The antibody Fv covers a patch of a bacterial cupin domain-containing protein where aromatic side chains on strands lie beside loops rich in acidic and polar residues.

Target: MDWLQRLADTTKALPAAPGRPWREVMRHGSMYAGLYAPRGVDDQNPHEKDELYVVVAGRARFRRAEETRDVTIGDMLFVPAGMEHRFEAMSDDFAVWAVFWGAPGGEG

Starting heavy and light chains: VH: EVQLVESGGGLVQPGGSLRLSCAASGFTSKVQLYHWVRQAPGKGLEWVAYINAKYGITSYADSVKGRFTISADTSKNTAYLQMNSLRAEDTAVYYCAREVSIDPFISKIDYWGQGTLVTVSS VL: DIQMTQSPSSLSASVGDRVTITCRASQSISGGFAWYQQKPGKAPKLLIYSATILQSGVPSRFSGSRSGTDFTLTISSLQPEDFATYYCQQKLGRLLTFGQGTKVEIK

Folding the sequences together gives this model.
Amino acid sequence: MDWLQRLADTTKALPAAPGRPWREVMRHGSMYAGLYAPRGVDDQNPHEKDELYVVVAGRARFRRAEETRDVTIGDMLFVPAGMEHRFEAMSDDFAVWAVFWGAPGGEG
Amino acid sequence: EVQLVESGGGLVQPGGSLRLSCAASGFTSKVQLYHWVRQAPGKGLEWVAYINAKYGITSYADSVKGRFTISADTSKNTAYLQMNSLRAEDTAVYYCAREVSIDPFISKIDYWGQGTLVTVSS
Amino acid sequence: DIQMTQSPSSLSASVGDRVTITCRASQSISGGFAWYQQKPGKAPKLLIYSATILQSGVPSRFSGSRSGTDFTLTISSLQPEDFATYYCQQKLGRLLTFGQGTKVEIK
């Protein structure tokens, strides 16, 4: 695992359609991270760990539980373990780094 | 040993009620996402209900809406299915299953209980 | 609503045969797709998730593929323990939809 992961290289390595819009690039202890580039419908499910998104391209509307907010490049988003969330109205170039960490069920 | 154990099935008359339980044990953390899936004798699998136990969010198949209620008690690591106004077509083995999310795109339903039989008959 | 059409409903095969089972979704899906094996009197067992990813502990003779809305489970060389019923399953948000099943019987 390279300690430096470049956005452009990771973007090129994402699976082609109809492939999965996710590529893990780092893992250490409980932490893992990757690039997520959903298109159209983001029907992801609540995950077991706490998660951080960093928007690295484009824009979207982010729904977290009952709240929605517009997000764009440079924004940082927190999602606690088990919380329902999804990106909506994504631009064609939308992408986020996603980082997961901690114990299943979240850190409290 | 990780497992899900269903209980509460039995014979009931049409219009009656039953409450099923799904006890989770051996997992490294409490189960958050539960499904109930049923299988009528000689038939395929039919999804019934879902709960996000941490946030209390539920969903139901159209065939059971208004009659069935899924719930969970996180302190007991247990999900429940309250079944009211039972009909003959509800006769089935009822399975409890756990869903986990591996990454933002992918989840899987990796553990299933043994099932509990519900028979709705006069 | 998404409907899953699974085919065939049953097939007969011999040990060593290549077996192919298909599911067609009625419309484009973006989420998880899975294949399960079920033996009589037992719970379903997960074989493939995300259309193509083999679950831990599942033999490599099982594989999954996707072309558009068509999903395929392949058993490259059928073994005696593979005689079972197979189900496809699609997930959209919280909703699960199962195919009607394919029974694989010994010839």

All structures and binding outcomes here are computed, with no experiment behind them. Numbering is sequential along each chain; antibody residues are labelled heavy or light, and all others are the target's.

At the start, CDR-H3 lays heavy P104 against target W22, Y36 and F100, while heavy D103 pairs with R20. CDR-H2 follows the target loop from A81 to E84, and the light chain reaches D43, N45 and E84. Each variant is made from the parent, the best design so far.

## Variant 1: heavy 52, 103, 105

With heavy N to T at position 52, D to K at 103 and F to N at 105, binding is expected to stay level with the parent, which is kept. Heavy T52 trades a hydrogen bond to the G82 backbone for contact with P46. Heavy K103 switches salt-bridge partners from R20 to E24, and heavy N105 bonds to the G19 backbone. The gains may offset the losses.

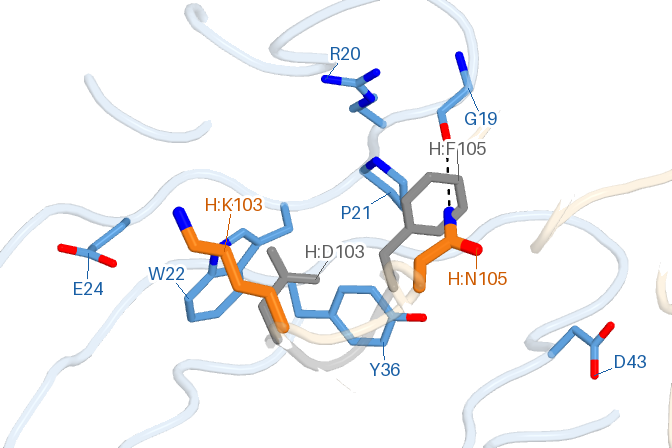
Heavy F to N at 105 and D to K at 103 near target G19, R20 and E24, with old side chains gray, new ones orange and target residues blue. Each close-up shows one of several predicted models, with close polar atoms joined by dashes; only those that persist from model to model count as bonds in the text.

## Variant 2: heavy 104, 106; light 93

Our model estimates that heavy P to L at position 104, heavy I to Q at 106 and light G to S at 93 together diminish binding. In the parent, heavy P104 meets the target's aromatics and heavy I106 rests on R20. Disturbing them may be costly, but the variant cannot be placed reliably.

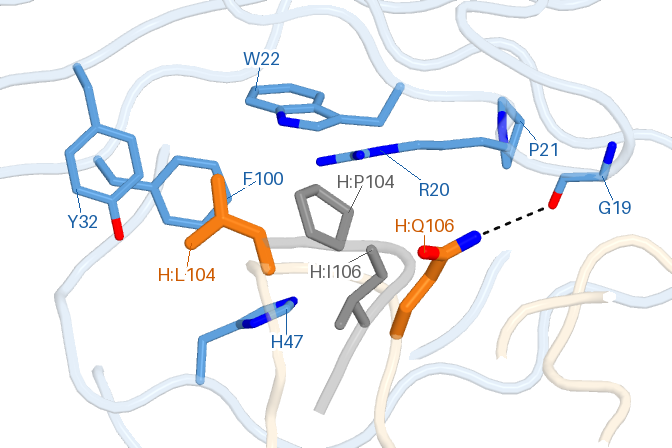
Heavy P to L at 104 and I to Q at 106, near target R20, W22 and F100.

## Variant 3: heavy 57

For heavy I to N at position 57, the prediction is essentially no change, and the parent stays. Either side chain lies against E84, so this contact seems not to require a hydrophobic residue.

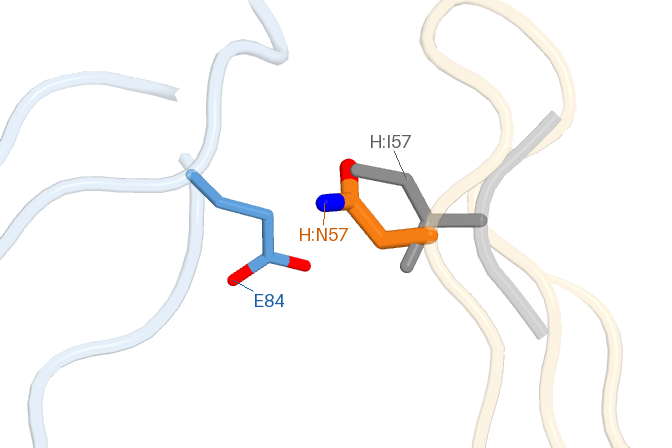
Heavy I to N at 57, beside target E84.

## Variant 4: heavy 107; light 31, 91, 93

Per the model, heavy S to P at position 107, with light G to D at 31, K to I at 91 and G to D at 93, probably impairs recognition. The side chains of proline and isoleucine cannot replace the hydrogen bonds that heavy S107 and light K91 make to N45. Both new aspartates also replace glycines near acidic D43. Repulsion is plausible, though the binding geometry is uncertain.

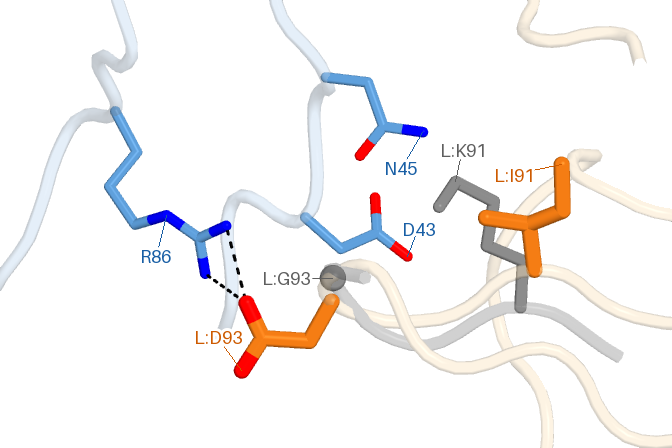
Light G to D at 93 and K to I at 91, near target D43, N45 and R86.

## Variant 5: heavy 32, 102, 104; light 93

When heavy Q to E at position 32, I to K at 102 and P to W at 104 are introduced with light G to E at 93, predicted binding is greatly weakened. No dependable complex emerges. Tryptophan may crowd the aromatics that heavy P104 sits against, and light E93 may repel D43, but neither is tested alone.

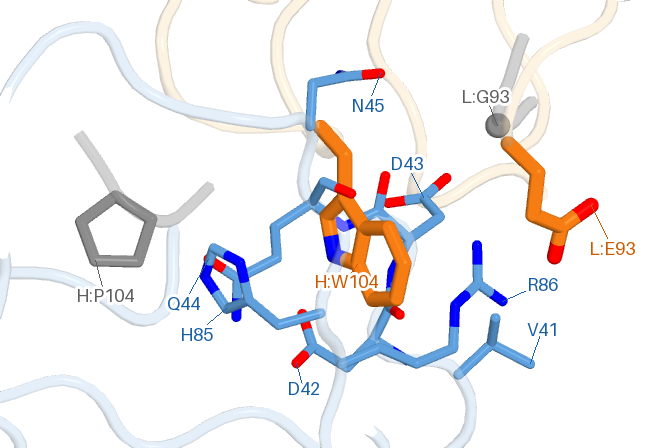
Heavy P to W at 104 and light G to E at 93, laid onto the parent's pose, with target D43, N45 and R86.

## Variant 6: heavy 50, 102; light 94

According to the structural model, heavy Y to F at position 50, heavy I to V at 102 and light R to E at 94 decrease binding. Heavy Y50 loses the hydroxyl that bonds to E84, and an acid replaces light R94, the salt-bridge partner of that same glutamate. This could explain the loss, although the new contacts are unresolved.

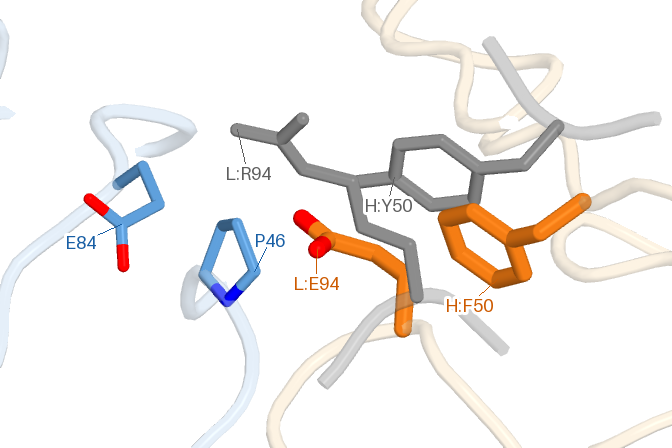
Light R to E at 94 and heavy Y to F at 50, near target P46 and E84.

## Variant 7: heavy 55, 57, 101, 105

Once heavy Y to S at position 55, I to Y at 57, S to Y at 101 and F to L at 105 are combined, binding is expected to fall sharply. Shrinking heavy Y55 probably sacrifices packing against G82 and M83, while the new tyrosines may crowd E84 and H47. Without a trustworthy pose, these remain guesses.

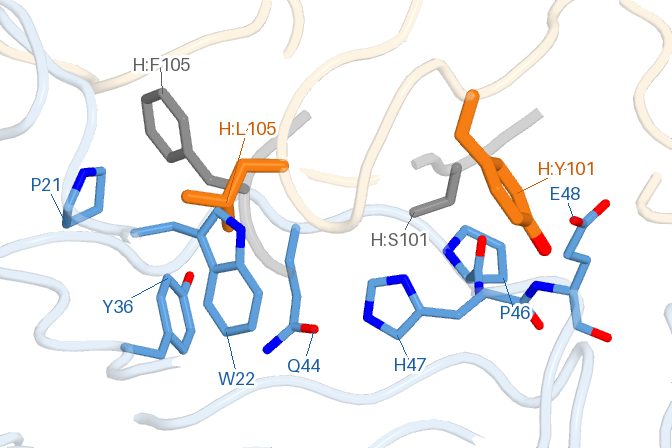
Heavy F to L at 105 and S to Y at 101, near target W22, Y36 and H47.

## Variant 8: heavy 57, 103; light 31, 93

Our model estimates that heavy I to R at position 57 and D to E at 103, with light G to N at 31 and G to H at 93, boost binding. This becomes the parent.

Heavy R57 adds a hydrogen bond to the A65 backbone, and heavy E103 keeps the R20 salt bridge while releasing W22. Where the glycines only grazed the target, light N31 bonds to the G19 backbone, and light H93 leans on R86 and bonds to D43 through its own backbone. The pose shifts, and heavy I102 loses its bond to Y32. The added polar contacts probably help, but no single change can take the credit.

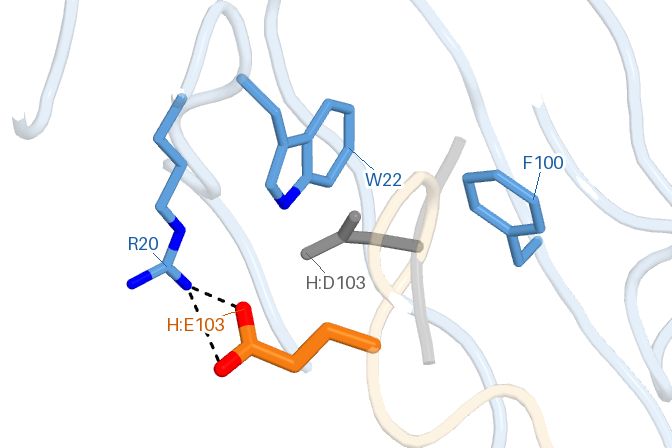
Heavy D to E at 103, with target R20, W22 and F100.

## Variant 9: heavy 57, 101, 106; light 94

Heavy R to K at position 57, S to G at 101 and I to R at 106, plus light R to G at 94, give a predicted tie, so the parent stays. Hydrogen bonds to A65, P46 and N45 disappear. Heavy R106 brings positive charge near R20, which loses its bridge to heavy E103. New packing of light L92 against D43 hardly explains why all this costs so little.

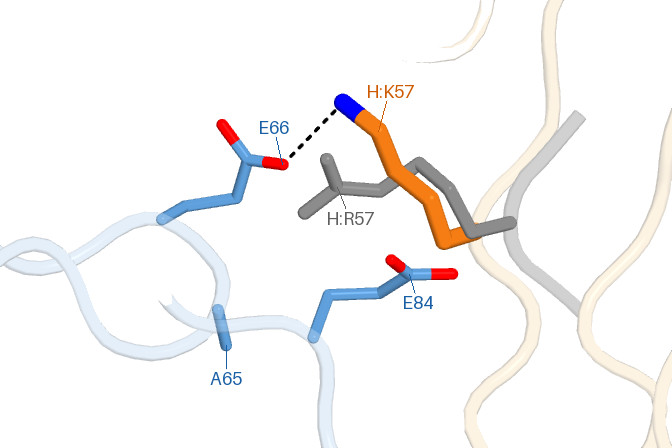
Heavy R to K at 57, near target A65, E66 and E84.

## Variant 10: heavy 110

Per the model, heavy D to A at position 110 probably enhances recognition by a wide margin, and it is carried forward. Neither residue holds a contact with the target. Elsewhere, heavy K30 gains a backbone hydrogen bond to E48 and settles against target P104 and G105, while heavy K54 gives up two hydrogen bonds. The effect looks indirect: removing a charge at the base of CDR-H3 may let neighbouring loops resettle.

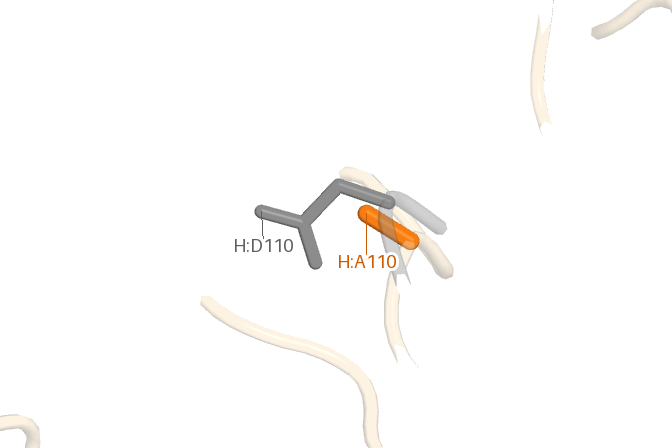
Heavy D to A at 110, with no target residue close enough to draw.

## Variant 11: heavy 102; light 32, 94

When heavy I to V at position 102, light G to S at 32 and light R to S at 94 enter the parent, predicted binding improves, and all three are kept. Light S32 bonds to both backbone and side chain of D43, where glycine had no lasting contact. Heavy 102 stays off the target. Light 94 leaves E84, and heavy Y50 gains packing there. The D43 bonds are the likeliest benefit, though they are not tested separately.

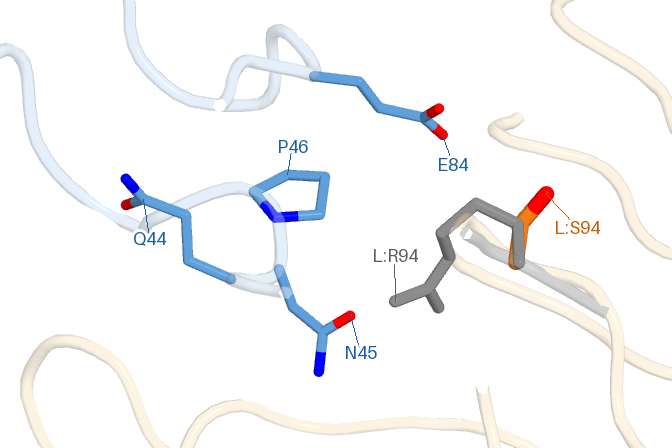
Light R to S at 94, near target N45, P46 and E84.

## Variant 12: heavy 29, 105; light 53

According to the structural model, heavy S to A at position 29, heavy F to D at 105 and light I to T at 53 greatly decrease binding. In this parent, heavy F105 nestles among W22, Y36, Q44, H47, Y53 and F100. Aspartate leaves most of that pocket and pairs with R20. Light 53 loses its R20 contact, and heavy K30 lets go too. The ring had not occupied this pocket in variant 1, which may be why replacing it was tolerated there.

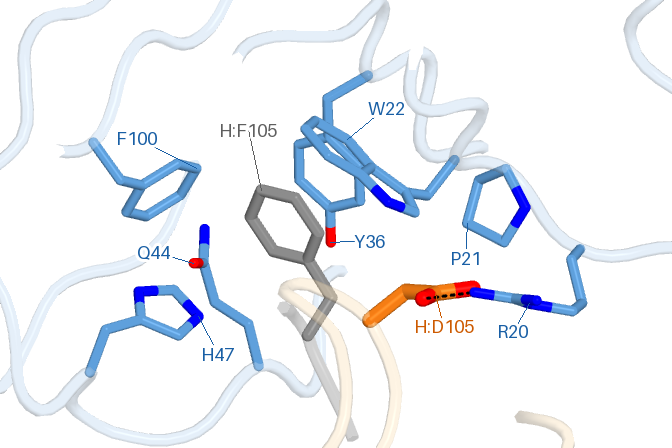
Heavy F to D at 105, among target R20, W22, Y36 and F100.

## Variant 13: heavy 29, 55, 105

With heavy S to E at position 29, Y to T at 55 and F to T at 105, binding is expected to drop far below the parent's. Heavy T105 reaches only P21 and Y36, and heavy T55 merely brushes the loop that tyrosine held. Heavy E29 touches target P104 as heavy K30 loses its contacts. Threonine seems too small to replace either ring, though heavy E29 may share the blame.

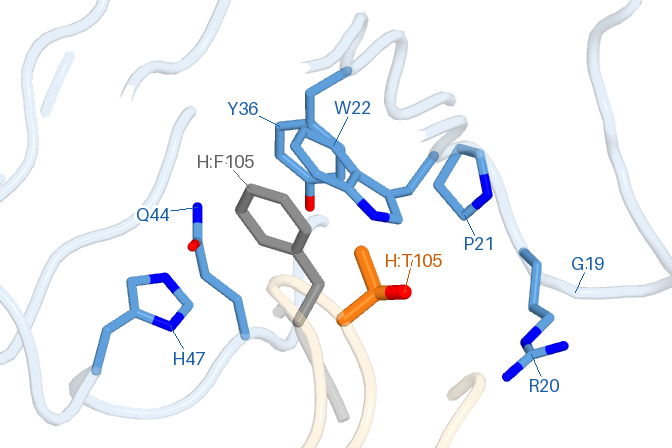
Heavy F to T at 105, near target P21, W22 and Y36.

## Variant 14: heavy 29

Our model estimates that heavy S to R at position 29 diminishes binding. Serine scarcely reaches E48, whereas arginine forms a salt bridge with it and touches target P104. However, heavy K30 loses its backbone bond to E48 and its packing against target P104 and G105. The attractive ion pair apparently displaces a better arrangement.

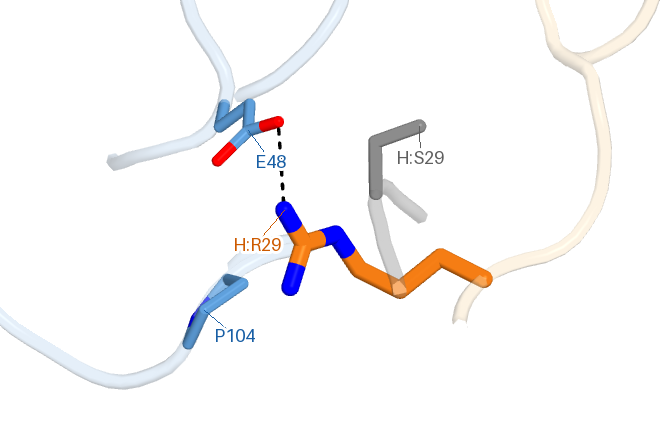
Heavy S to R at 29, beside target E48 and P104.

## Variant 15: heavy 52

For heavy N to L at position 52, the prediction is a large regression from the parent. Asparagine bonds to E84 and the G82 backbone; leucine only rests against P46. Heavy K30 and V31 also lose their backbone bonds to E48. Threonine gave up the G82 bond without net cost in variant 1, so leucine's nonpolar bulk, or the fuller network in this parent, may make the difference.

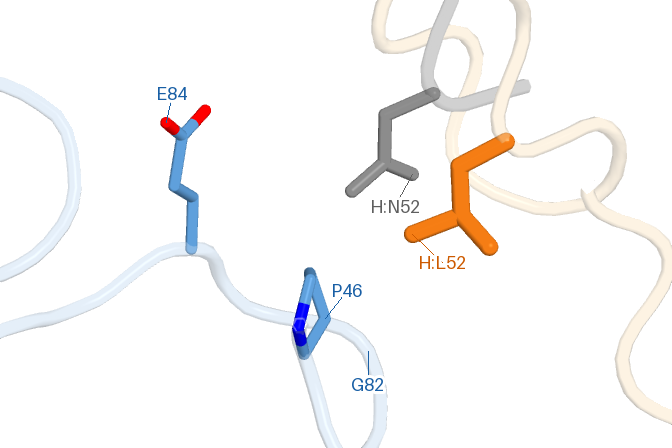
Heavy N to L at 52, near target P46, G82 and E84.

## Variant 16: heavy 104

Per the model, heavy P to L at position 104, now alone, probably impairs recognition. Leucine keeps W22 and F100 but exchanges Y32 for H47. Heavy F105 loses target Y53, and heavy V31 its bond to E48. Proline's rigidity may position the neighbouring ring, which would also fit variants 2 and 5.

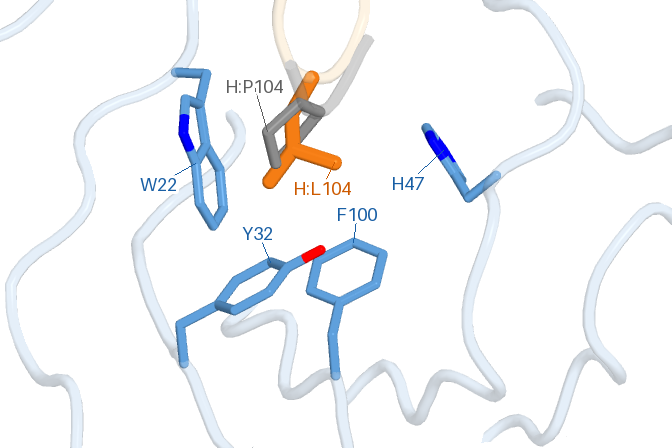
Heavy P to L at 104, among target W22, Y32, H47 and F100.

## What the target wants

The best design is variant 11, predicted to bind far better than the start, with a confidently modelled interface. It carries heavy R57, V102, E103 and A110, and light N31, S32, H93 and S94.

Final sequences: VH: EVQLVESGGGLVQPGGSLRLSCAASGFTSKVQLYHWVRQAPGKGLEWVAYINAKYGRTSYADSVKGRFTISADTSKNTAYLQMNSLRAEDTAVYYCAREVSVEPFISKIAYWGQGTLVTVSS VL: DIQMTQSPSSLSASVGDRVTITCRASQSISNSFAWYQQKPGKAPKLLIYSATILQSGVPSRFSGSRSGTDFTLTISSLQPEDFATYYCQQKLHSLLTFGQGTKVEIK

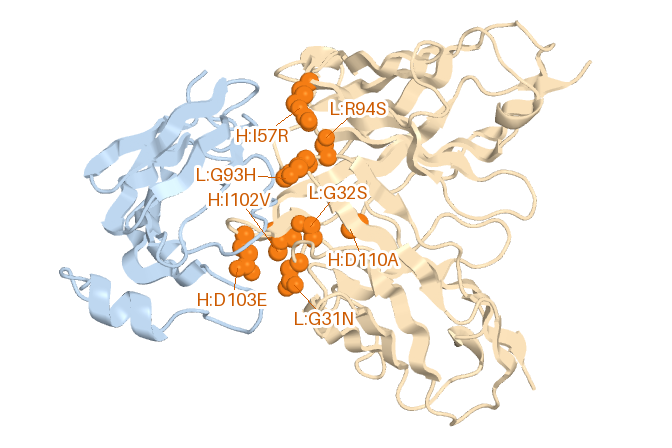
The final complex, with the target pale blue, the antibody pale orange and side chains that differ from the start as orange spheres.

The predictions favor a rigid, hydrophobic CDR-H3 tip, heavy P104 and F105, against the aromatics around target W22 and F100. The surrounding loops prefer hydrogen-bonding or basic partners: light S32, K91 and H93 at D43, heavy E99 and S107 at N45, and heavy Y50, N52 and R57 at E84. Heavy Y55 supplies a ring over G82 and M83, and the backbone of heavy K30 and V31 holds E48. Away from the interface, alanine is favored over aspartate at heavy 110.

The predictions argue against leucine at heavy 52 or 104 and arginine at heavy 29. Less directly, from combined changes, they discourage acids facing D43 or E84 and small replacements for heavy Y55 or a pocket-bound heavy F105. Even a new salt bridge has to be weighed against the backbone contacts it may displace.